Nanobody design against a death-on-curing family toxin

The target is a death-on-curing family toxin from a type II toxin-antitoxin system in Pseudomonadota. The site is largely helical, a hydrophobic surface bordered by polar and charged side chains.

Target sequence: MARLRNLAAHAKPDIADLAAAYAFGLARHHGFNDGNKRTAWVIARLFLSNNSYRLNANPIDAVKTMEALASGAIEEKELGQWFRNRLLKV

Starting nanobody, numbered sequentially along the chain: QVQLQESGGGLVQPGGSLRLSCAASGFTIGRSILSWVRQAPGEGREWVSVIQTRRNDTYYVDSVKGRFTIARDNVKNTLYLLMDSLKSDDTAVYYCAKPGPVKGRSVGFYWGQGTQVTVSS

Predicted structure:
């Protein structure tokens, strides 16, 4: 809830910002254990796919990014930019 | 108005089966991301299963793989969770969830009221 409020306080989010908000919000509830981390990634991917985007990212980069999110090395805004840089319209 | 209404919960013995239903209105489930989420007493919410209905892509948390199946009926606009080999650890209120609402910059989920599943001998 707090992460989603912070997103709402700024400029209108694009699709990458929304995907990051869902992924980060889900992961925050239980910390970044394996179950929540994987679910957060899945929902973000499916959200993008449902909006006619796929991610151009290899599995190694995806794992490293989710680990960085879990450890706190990146935050929601950085995750949004990571998605934005890798979107492919389908 | 987007609405989600769960049903089908109940009391069952370990090893038993249940089918949960989530009747959806205000949107068409065939182009949606839908989830089952559970909350045990005194615990936080745990995503159990996710389906992206357009492509039939599914996800399950490890603790329910092989026992639970997420399914849908586009004609009835209804999401299901088929639960087999139930364990006491599956005792929880089960909710279905849909991404949204988006309100300016706010992002969250639509939730139903939940249905209680109790697995007890």
């Amino acid at each position: 809830m707090a992460r989603l409020r912070n997103l709402a306080a700024h400029a209108k989010p694009d699709i990458a910002d929304l995907a990051a908000a869902y992924a980060f919000g889900l992961a925050r509830h239980h910390g970044f254990n394996d179950g929540n981390k994987r679910t957060a990634w899945v929902i973000a991917r499916l959200f993008l796919s449902n909006n006619s985007y796929r991610l151009n990212a290899n599995p190694i980069d995806a794992v490293k990014t989710m680990e960085a999110l879990a450890s706190g090395a990146i935050e929601e805004k950085e995750l949004g930019q990571w998605f934005r840089n890798r979107l492919l319209k389908v | 108005q987007v609405q989600l209404q769960e049903s089908g919960g109940g009391l069952v013995q370990p090893g038993g089966s249940l089918r949960l239903s989530c009747a959806a209105s205000g949107f068409t489930i065939g182009r949606s991301i839908l989830s089952w989420v559970r909350q045990a007493p005194g615990e936080g919410r745990e995503w159990v299963s996710v389906i992206q209905t357009r492509r039939n892509d599914t996800y399950y948390v490890d603790s329910v793989k092989g026992r639970f199946t997420i399914a849908r009926d586009n004609v009835k606009n209804t999401l299901y969770l088929l639960m087999d080999s139930l364990k006491s650890d599956d005792t929880a209120v089960y909710y279905c969830a849909k991404p949204g609402p988006v309100k300016g910059r706010s992002v969250g989920f639509y939730w139903g009221q939940g249905t209680q599943v109790t697995v007890s001998s």

All structures and binding outcomes here are predicted, and none is measured. At the start, binder Ile33, Trp47, Val50 and Gln52 cover the patch around target Ile43 and Leu46. In the binder's CDR3 loop, Pro99, Val107 and Phe109 gather around target Tyr22.

With serine 35 to lysine, proline 99 to tyrosine and arginine 105 to lysine, interaction is predicted to be disfavoured. In the parent sequence, Ser35 grazes target Ile43, Pro99 meets target Tyr22, and Arg105 hydrogen bonds to the target backbone around Ala8. The mutant has no reliable pose, so the cause is unclear.

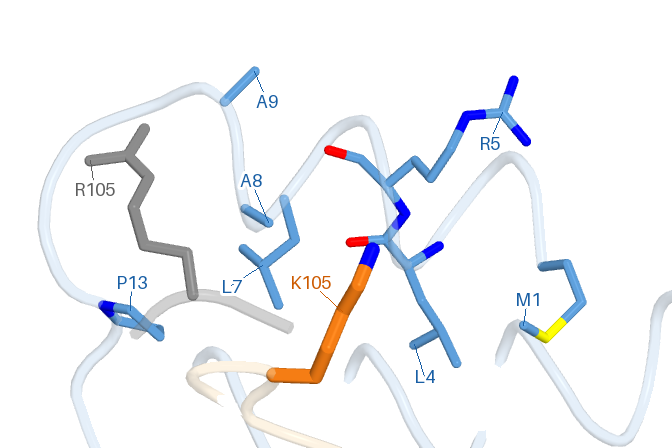
Arginine 105 to lysine, overlaid on the earlier pose near target Leu4 and Ala8, with the old side chain gray, the new orange and target residues blue. Throughout, dashed lines are the polar contacts of just the one model drawn; the text goes by what most predictions agree on, which may be fewer bonds.

Isoleucine 33 to tryptophan with arginine 105 to methionine is a large computed regression, with no dependable placement. Tryptophan may be too bulky where CDR1 Ile33 fits against target Leu46 and Phe47, though the mutations cannot be separated.

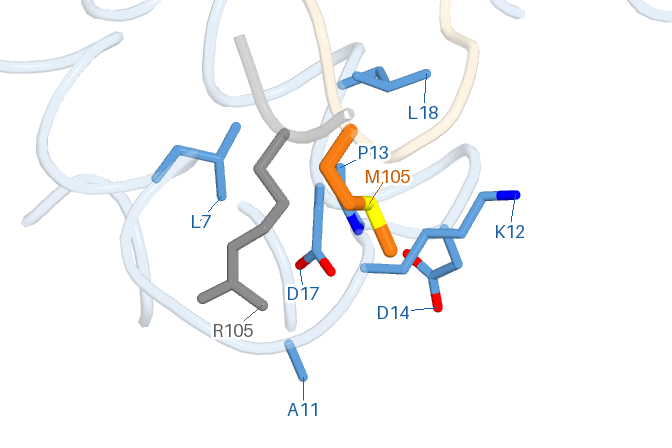
Arginine 105 to methionine, overlaid on the earlier pose near target Ala11 and Pro13.

Assessed with glutamine 52 to leucine, the binder is predicted to underperform the parent sequence. Gln52, in CDR2, rests on target Leu46. Leucine seems a natural partner there, yet the pose becomes uncertain, which the contacts do not explain.

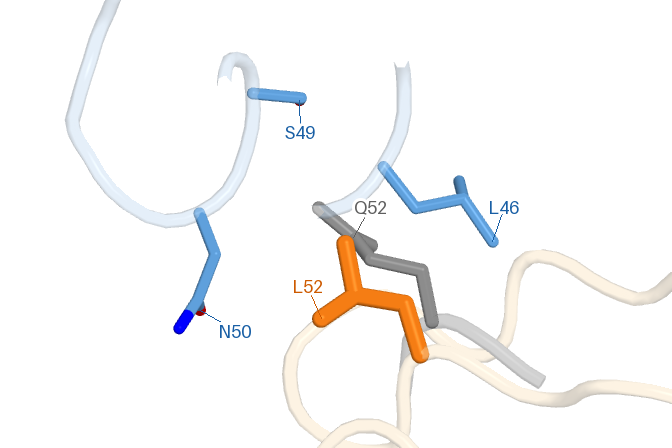
Glutamine 52 to leucine, beside target Leu46, Ser49 and Asn50.

Modelled together, serine 32 to alanine, glutamine 52 to threonine and arginine 105 to glycine appear to impair binding severely. No clear pose emerges. Binder Ser32 has no stable contact to lose, so shortening the other two side chains is the likelier cause.

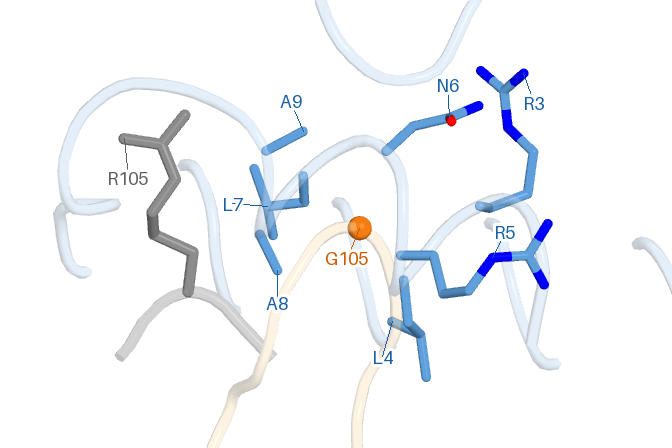
Arginine 105 to glycine, overlaid on the earlier pose near target Leu4 and Ala8.

The mutant with isoleucine 33 to glutamine and serine 35 to methionine performs far worse in prediction and cannot be placed reliably. Glutamine brings a polar amide toward target Leu46 and Phe47, and methionine adds bulk near target Ile43. Either could spoil the fit.

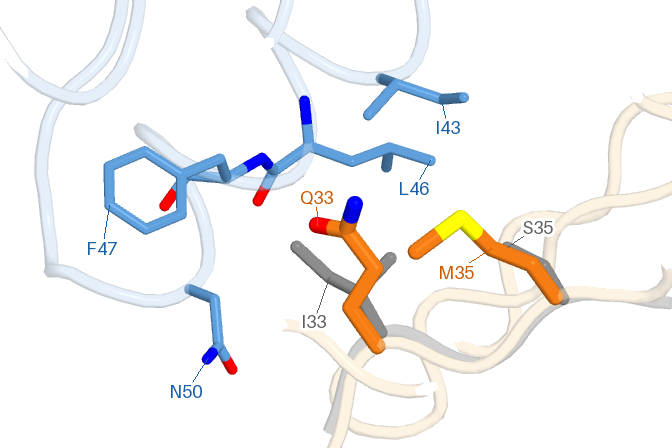
Isoleucine 33 to glutamine and serine 35 to methionine, near target Ile43, Leu46 and Phe47.

Calculations indicate that arginine 31 to asparagine with serine 106 to arginine favours complex formation, and both enter the parent sequence. Binder position 31 trades a backbone hydrogen bond to target Asn50 for a glancing touch, while position 106 loses its faint contact with target Leu4. Neither change accounts for the gain.

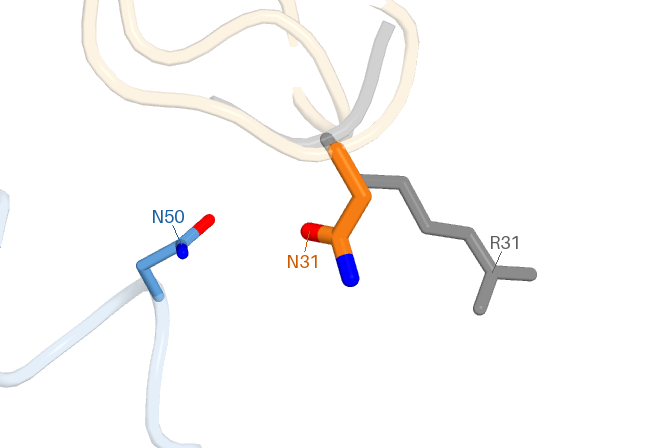
Arginine 31 to asparagine, beside target Asn50.

With serine 32 to arginine, arginine 55 to histidine and arginine 105 to aspartate, interaction is expected to be strongly disfavoured. In the current parent, Ser32 grazes target Asn50, Arg55 hydrogen bonds to target Ser49, and Arg105 forms a salt bridge with target Asp17. Aspartate could turn that attraction into repulsion, but there is no trustworthy pose to check.

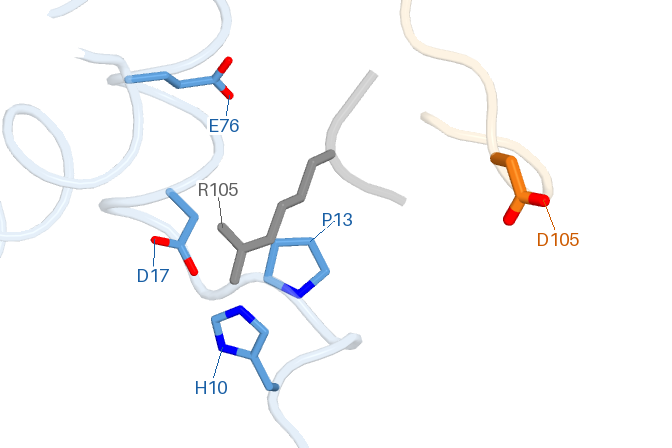
Arginine 105 to aspartate, overlaid on the earlier pose near target Pro13 and Asp17.

Valine 107 to proline is a predicted regression from the parent sequence. Proline keeps valine's contacts with target Ala21 and Tyr22, but binder Gly108 loses its backbone hydrogen bond to that tyrosine, and binder Arg105 loses its packing with target Pro13 and its salt bridge. The rigid ring may reshape CDR3, at a cost that a new hydrogen bond from binder Tyr59 to target Thr39 does not repay.

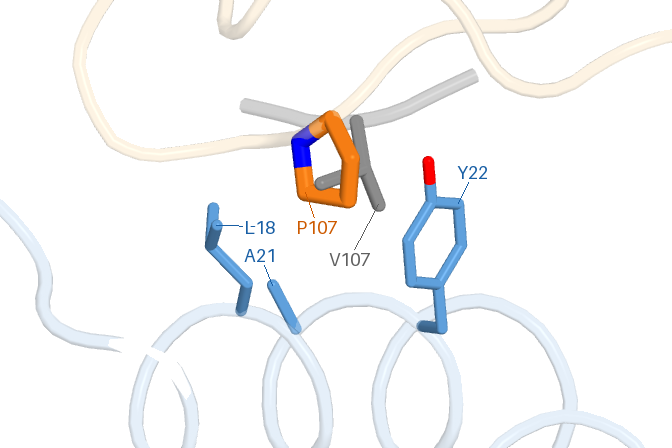
Valine 107 to proline, beside target Leu18, Ala21 and Tyr22.

Assessed with both glutamine 52 to leucine and valine 107 to proline, the binder falls far below the parent sequence in prediction and has no settled pose. Leucine cannot make the hydrogen bond that Gln52 now forms with target Asn50, which may compound a disturbance of CDR3.

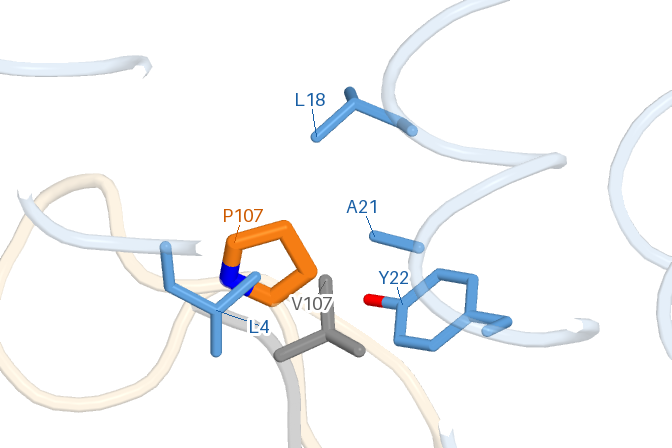
Valine 107 to proline, near target Leu4, Ala21 and Tyr22.

Modelled alone, aspartate 57 to glutamate appears to leave binding about unchanged and is not kept. The longer CDR2 side chain stays on target Leu46 and reaches a salt bridge with target Arg45. That gain may be offset as binder Val50 leaves target Leu46 and binder Lys65 nears the like-charged target Arg38.

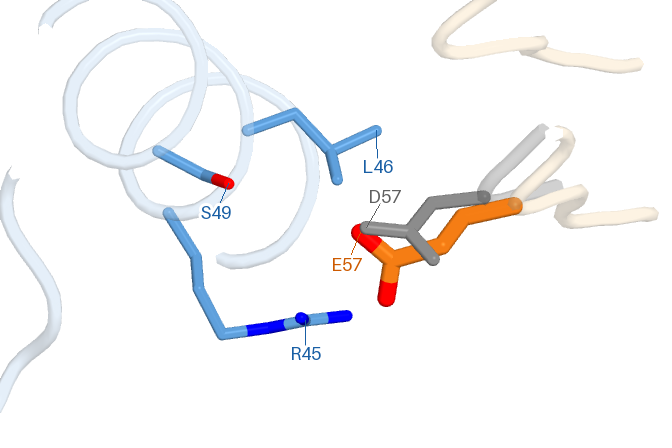
Aspartate 57 to glutamate, beside target Arg45 and Leu46.

The mutant combining glutamine 52 to leucine and aspartate 57 to glutamate is predicted to perform on par with the parent sequence, which stays. Leucine lies against target Ser49 and Asn50, giving up glutamine's hydrogen bond and its contact with target Leu46. Glutamate again pairs with target Arg45, perhaps compensating.

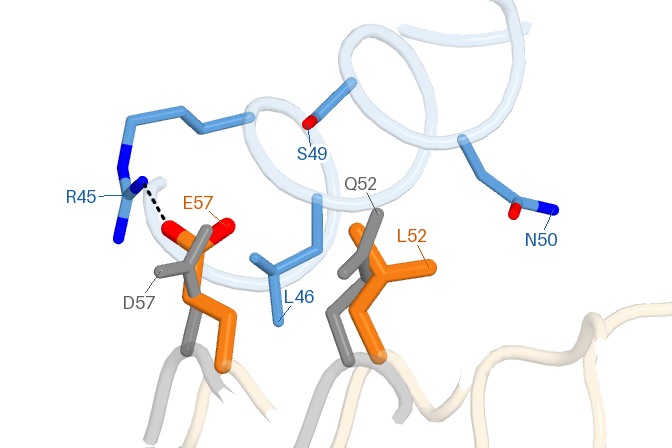
Glutamine 52 to leucine and aspartate 57 to glutamate, near target Arg45, Leu46 and Asn50.

Calculations indicate that asparagine 31 to arginine, arginine 105 to glycine and valine 107 to proline together disfavour complex formation. Binder position 31 still only brushes target Asn50, glycine forfeits the salt bridge to target Asp17, and binder Asp57 leaves target Leu46. The hydrogen bond from binder Gly108 to target Tyr22 also goes, as it does with proline alone.

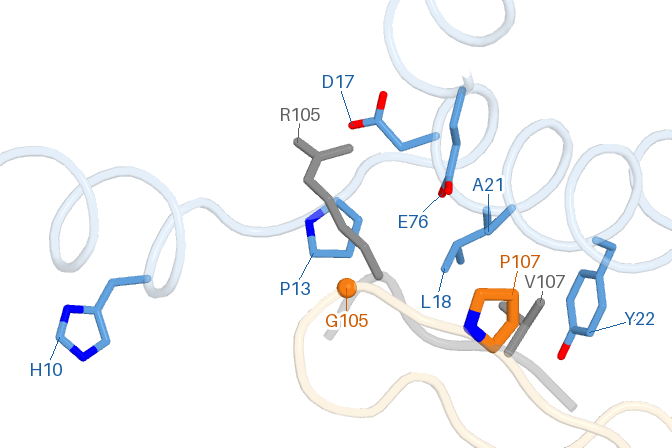
Arginine 105 to glycine and valine 107 to proline, near target Asp17, Ala21 and Tyr22.

With serine 32 to threonine, arginine 54 to histidine and glycine 108 to methionine, interaction is predicted to be heavily disfavoured. The first two positions remain marginal contacts near target Asn50. Position 108 loses its backbone hydrogen bond to target Tyr22 and merely skims target Ala2 and Arg3, suggesting that glycine suits this stretch of CDR3, although its effect is not isolated.

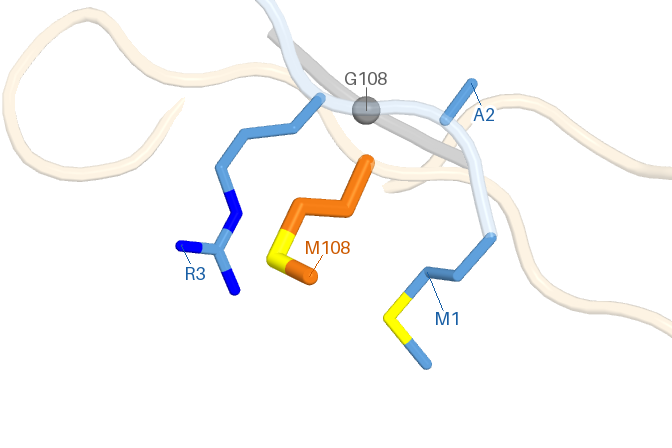
Glycine 108 to methionine, near target Met1, Ala2 and Arg3.

Combining glutamine 52 to leucine, proline 99 to leucine and valine 107 to proline gives a computed improvement, and all three join the parent sequence. Binder Leu99 keeps target Tyr22 and also reaches Ile43, while binder Pro107 extends onto target Gly25 and Leu26. Binder Leu52 lies across target Leu46, Ser49 and Asn50, and binder Arg54 takes over hydrogen bonding to that asparagine. Framework Val37 gains contact with target Phe32.

The other two mutations fare far worse on the same parent without Leu99, so it makes the difference in this combination. It plausibly fills hydrophobic space between target Tyr22 and Ile43 and lets the others settle.

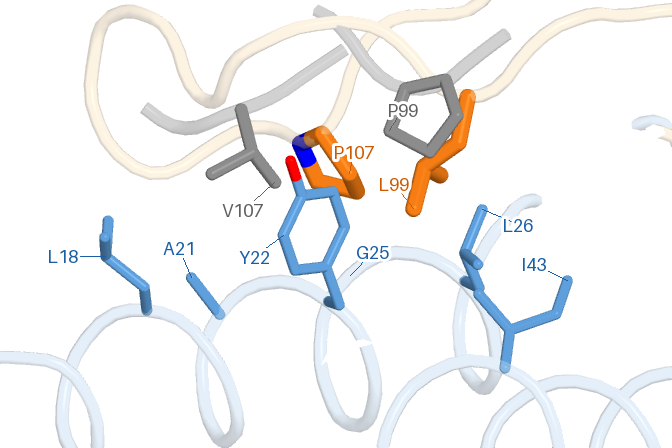
Valine 107 to proline and proline 99 to leucine, near target Tyr22, Gly25, Leu26 and Ile43.

Assessed with leucine 52 to asparagine and tyrosine 59 to asparagine, the binder is predicted to underperform the parent sequence by a wide margin. Binder Asn52 hydrogen bonds to the backbone of target Leu46 but no longer covers target Ser49 and Asn50. Binder position 59 keeps target Val42 while losing Arg38 and Thr39. Both smaller, polar side chains probably bury less surface.

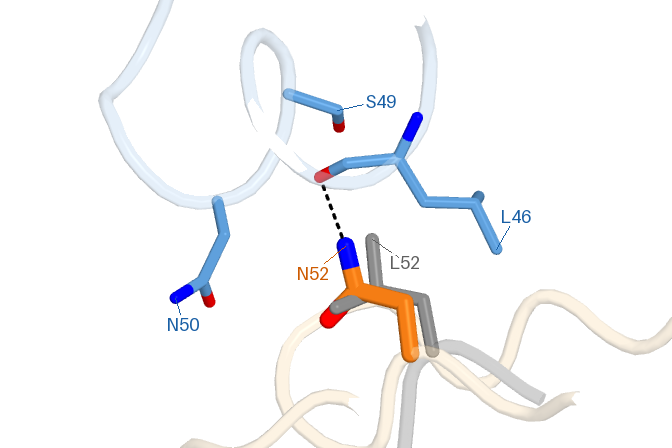
Leucine 52 to asparagine, beside target Leu46, Ser49 and Asn50.

Modelled alone, arginine 105 to glycine appears to enhance binding and is carried forward. The arginine by now forms a salt bridge with target Glu76, whereas glycine only grazes target Ala21 and Glu76, so the contacts do not explain the gain. Earlier mutants containing this glycine fare worse, but they have different parents and additional mutations. Backbone freedom here may help only in the remodelled loop.

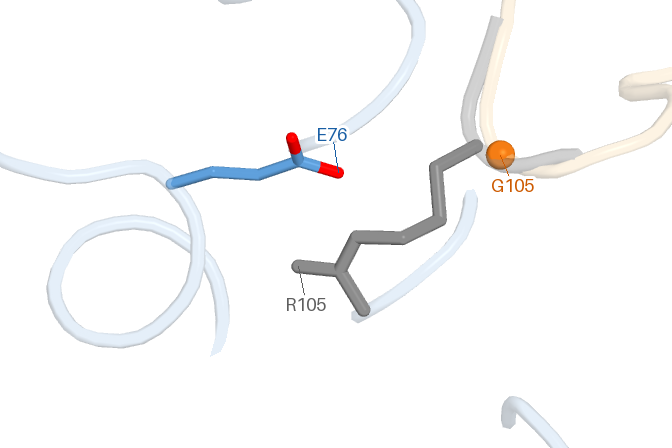
Arginine 105 to glycine, beside target Glu76.

With phenylalanine 109 to proline, interaction is expected to be sharply disfavoured, and no credible pose remains. Proline removes the aromatic ring that rests on target Leu26 and constrains the base of CDR3, either of which could unseat the loop.

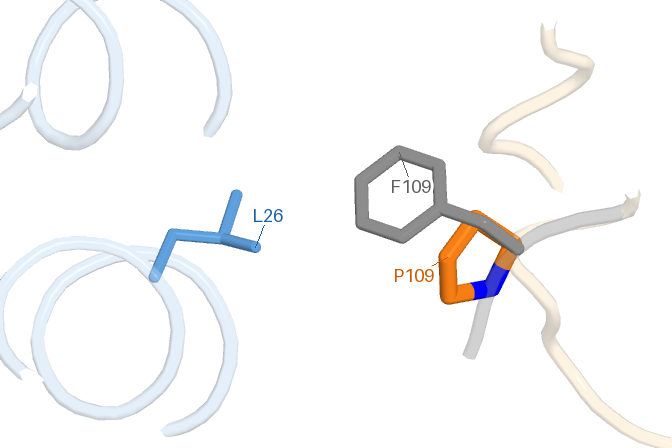
Phenylalanine 109 to proline, overlaid on the earlier pose beside target Leu26.

Leucine 52 to asparagine on its own is a predicted regression from the parent sequence. Asparagine adds hydrogen bonds to target Ser49 and the Leu46 backbone, but binder Arg54 loses a hydrogen bond to target Asn50 and binder Val37 leaves target Phe32. The new bonds may not repay the cost of burying an amide and shifting these contacts. The steeper fall when binder Tyr59 is also replaced hints that its ring matters, though the parents differ.

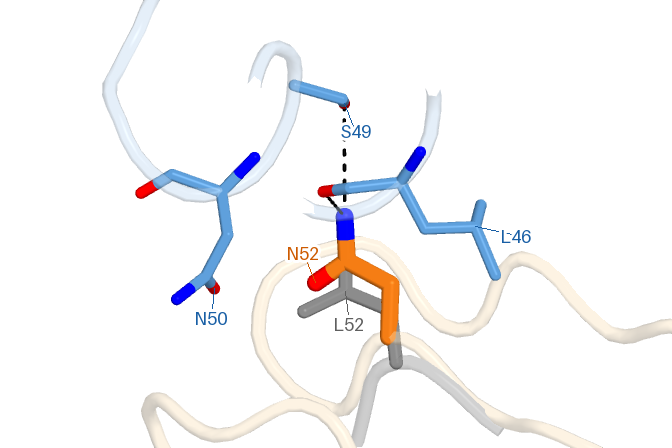
Leucine 52 to asparagine, with target Leu46, Ser49 and Asn50.

Assessed with arginine 54 to tryptophan, arginine 55 to tyrosine and glycine 105 to tyrosine, the binder is computed to do far worse than the parent sequence. The two CDR2 arginines supply hydrogen bonds around target Ser49 and Asn50, which bulky rings are unlikely to reproduce. With no reliable pose, crowding by tyrosine near target Ala21 and Glu76 is also possible.

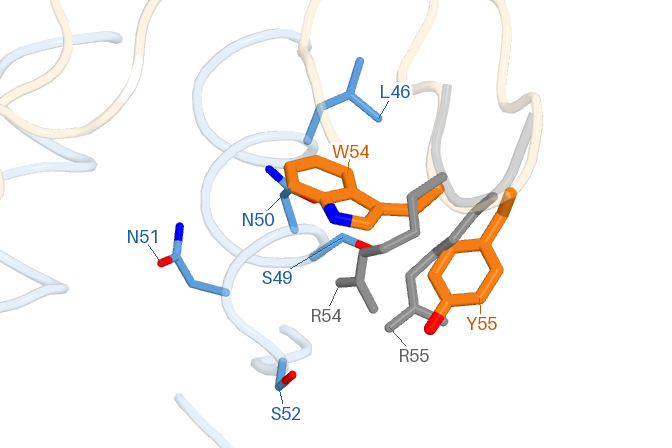
Arginine 54 to tryptophan and arginine 55 to tyrosine, overlaid on the earlier pose near target Ser49 and Asn50.

The best design carries arginine 31 to asparagine, glutamine 52 to leucine, proline 99 to leucine, arginine 105 to glycine, serine 106 to arginine and valine 107 to proline. It is predicted to be far better than the start, with a confidently modelled interface.

Final sequence: QVQLQESGGGLVQPGGSLRLSCAASGFTIGNSILSWVRQAPGEGREWVSVILTRRNDTYYVDSVKGRFTIARDNVKNTLYLLMDSLKSDDTAVYYCAKLGPVKGGRPGFYWGQGTQVTVSS

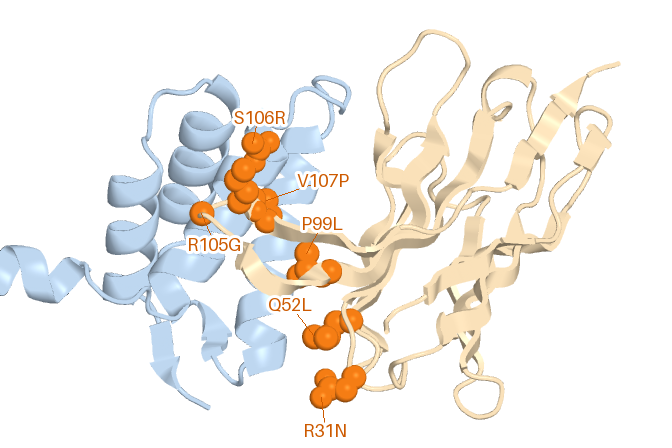
The final complex, with the target pale blue, the binder pale orange and side chains that differ from the start as orange spheres.

The predictions favour broad hydrophobic coverage of the target's helices. Binder Leu99 spans target Tyr22 and Ile43, binder Val102, Pro107 and Phe109 cover the stretch from target Leu18 to Leu26, and binder Ile33, Val50 and Leu52 surround target Leu46. The framework contributes too, with Val37, Arg45, Trp47 and Trp111 gathered on target Phe32. At the edges, the models favour keeping binder Arg54 and Arg55 for hydrogen bonds around target Ser49 and Asn50, and binder Tyr59 against target Thr39 and Val42.

Several of these preferences depend on context. Binder Leu52 and Pro107 come out ahead only alongside Leu99, and Gly105 only once all three are present. The predictions argue against asparagine at binder position 52 and proline at 109 and, less directly, against replacing binder Ile33, Tyr59, Gly108 or the CDR2 arginines. An extra salt bridge or hydrogen bond is not expected to be enough when it displaces existing packing.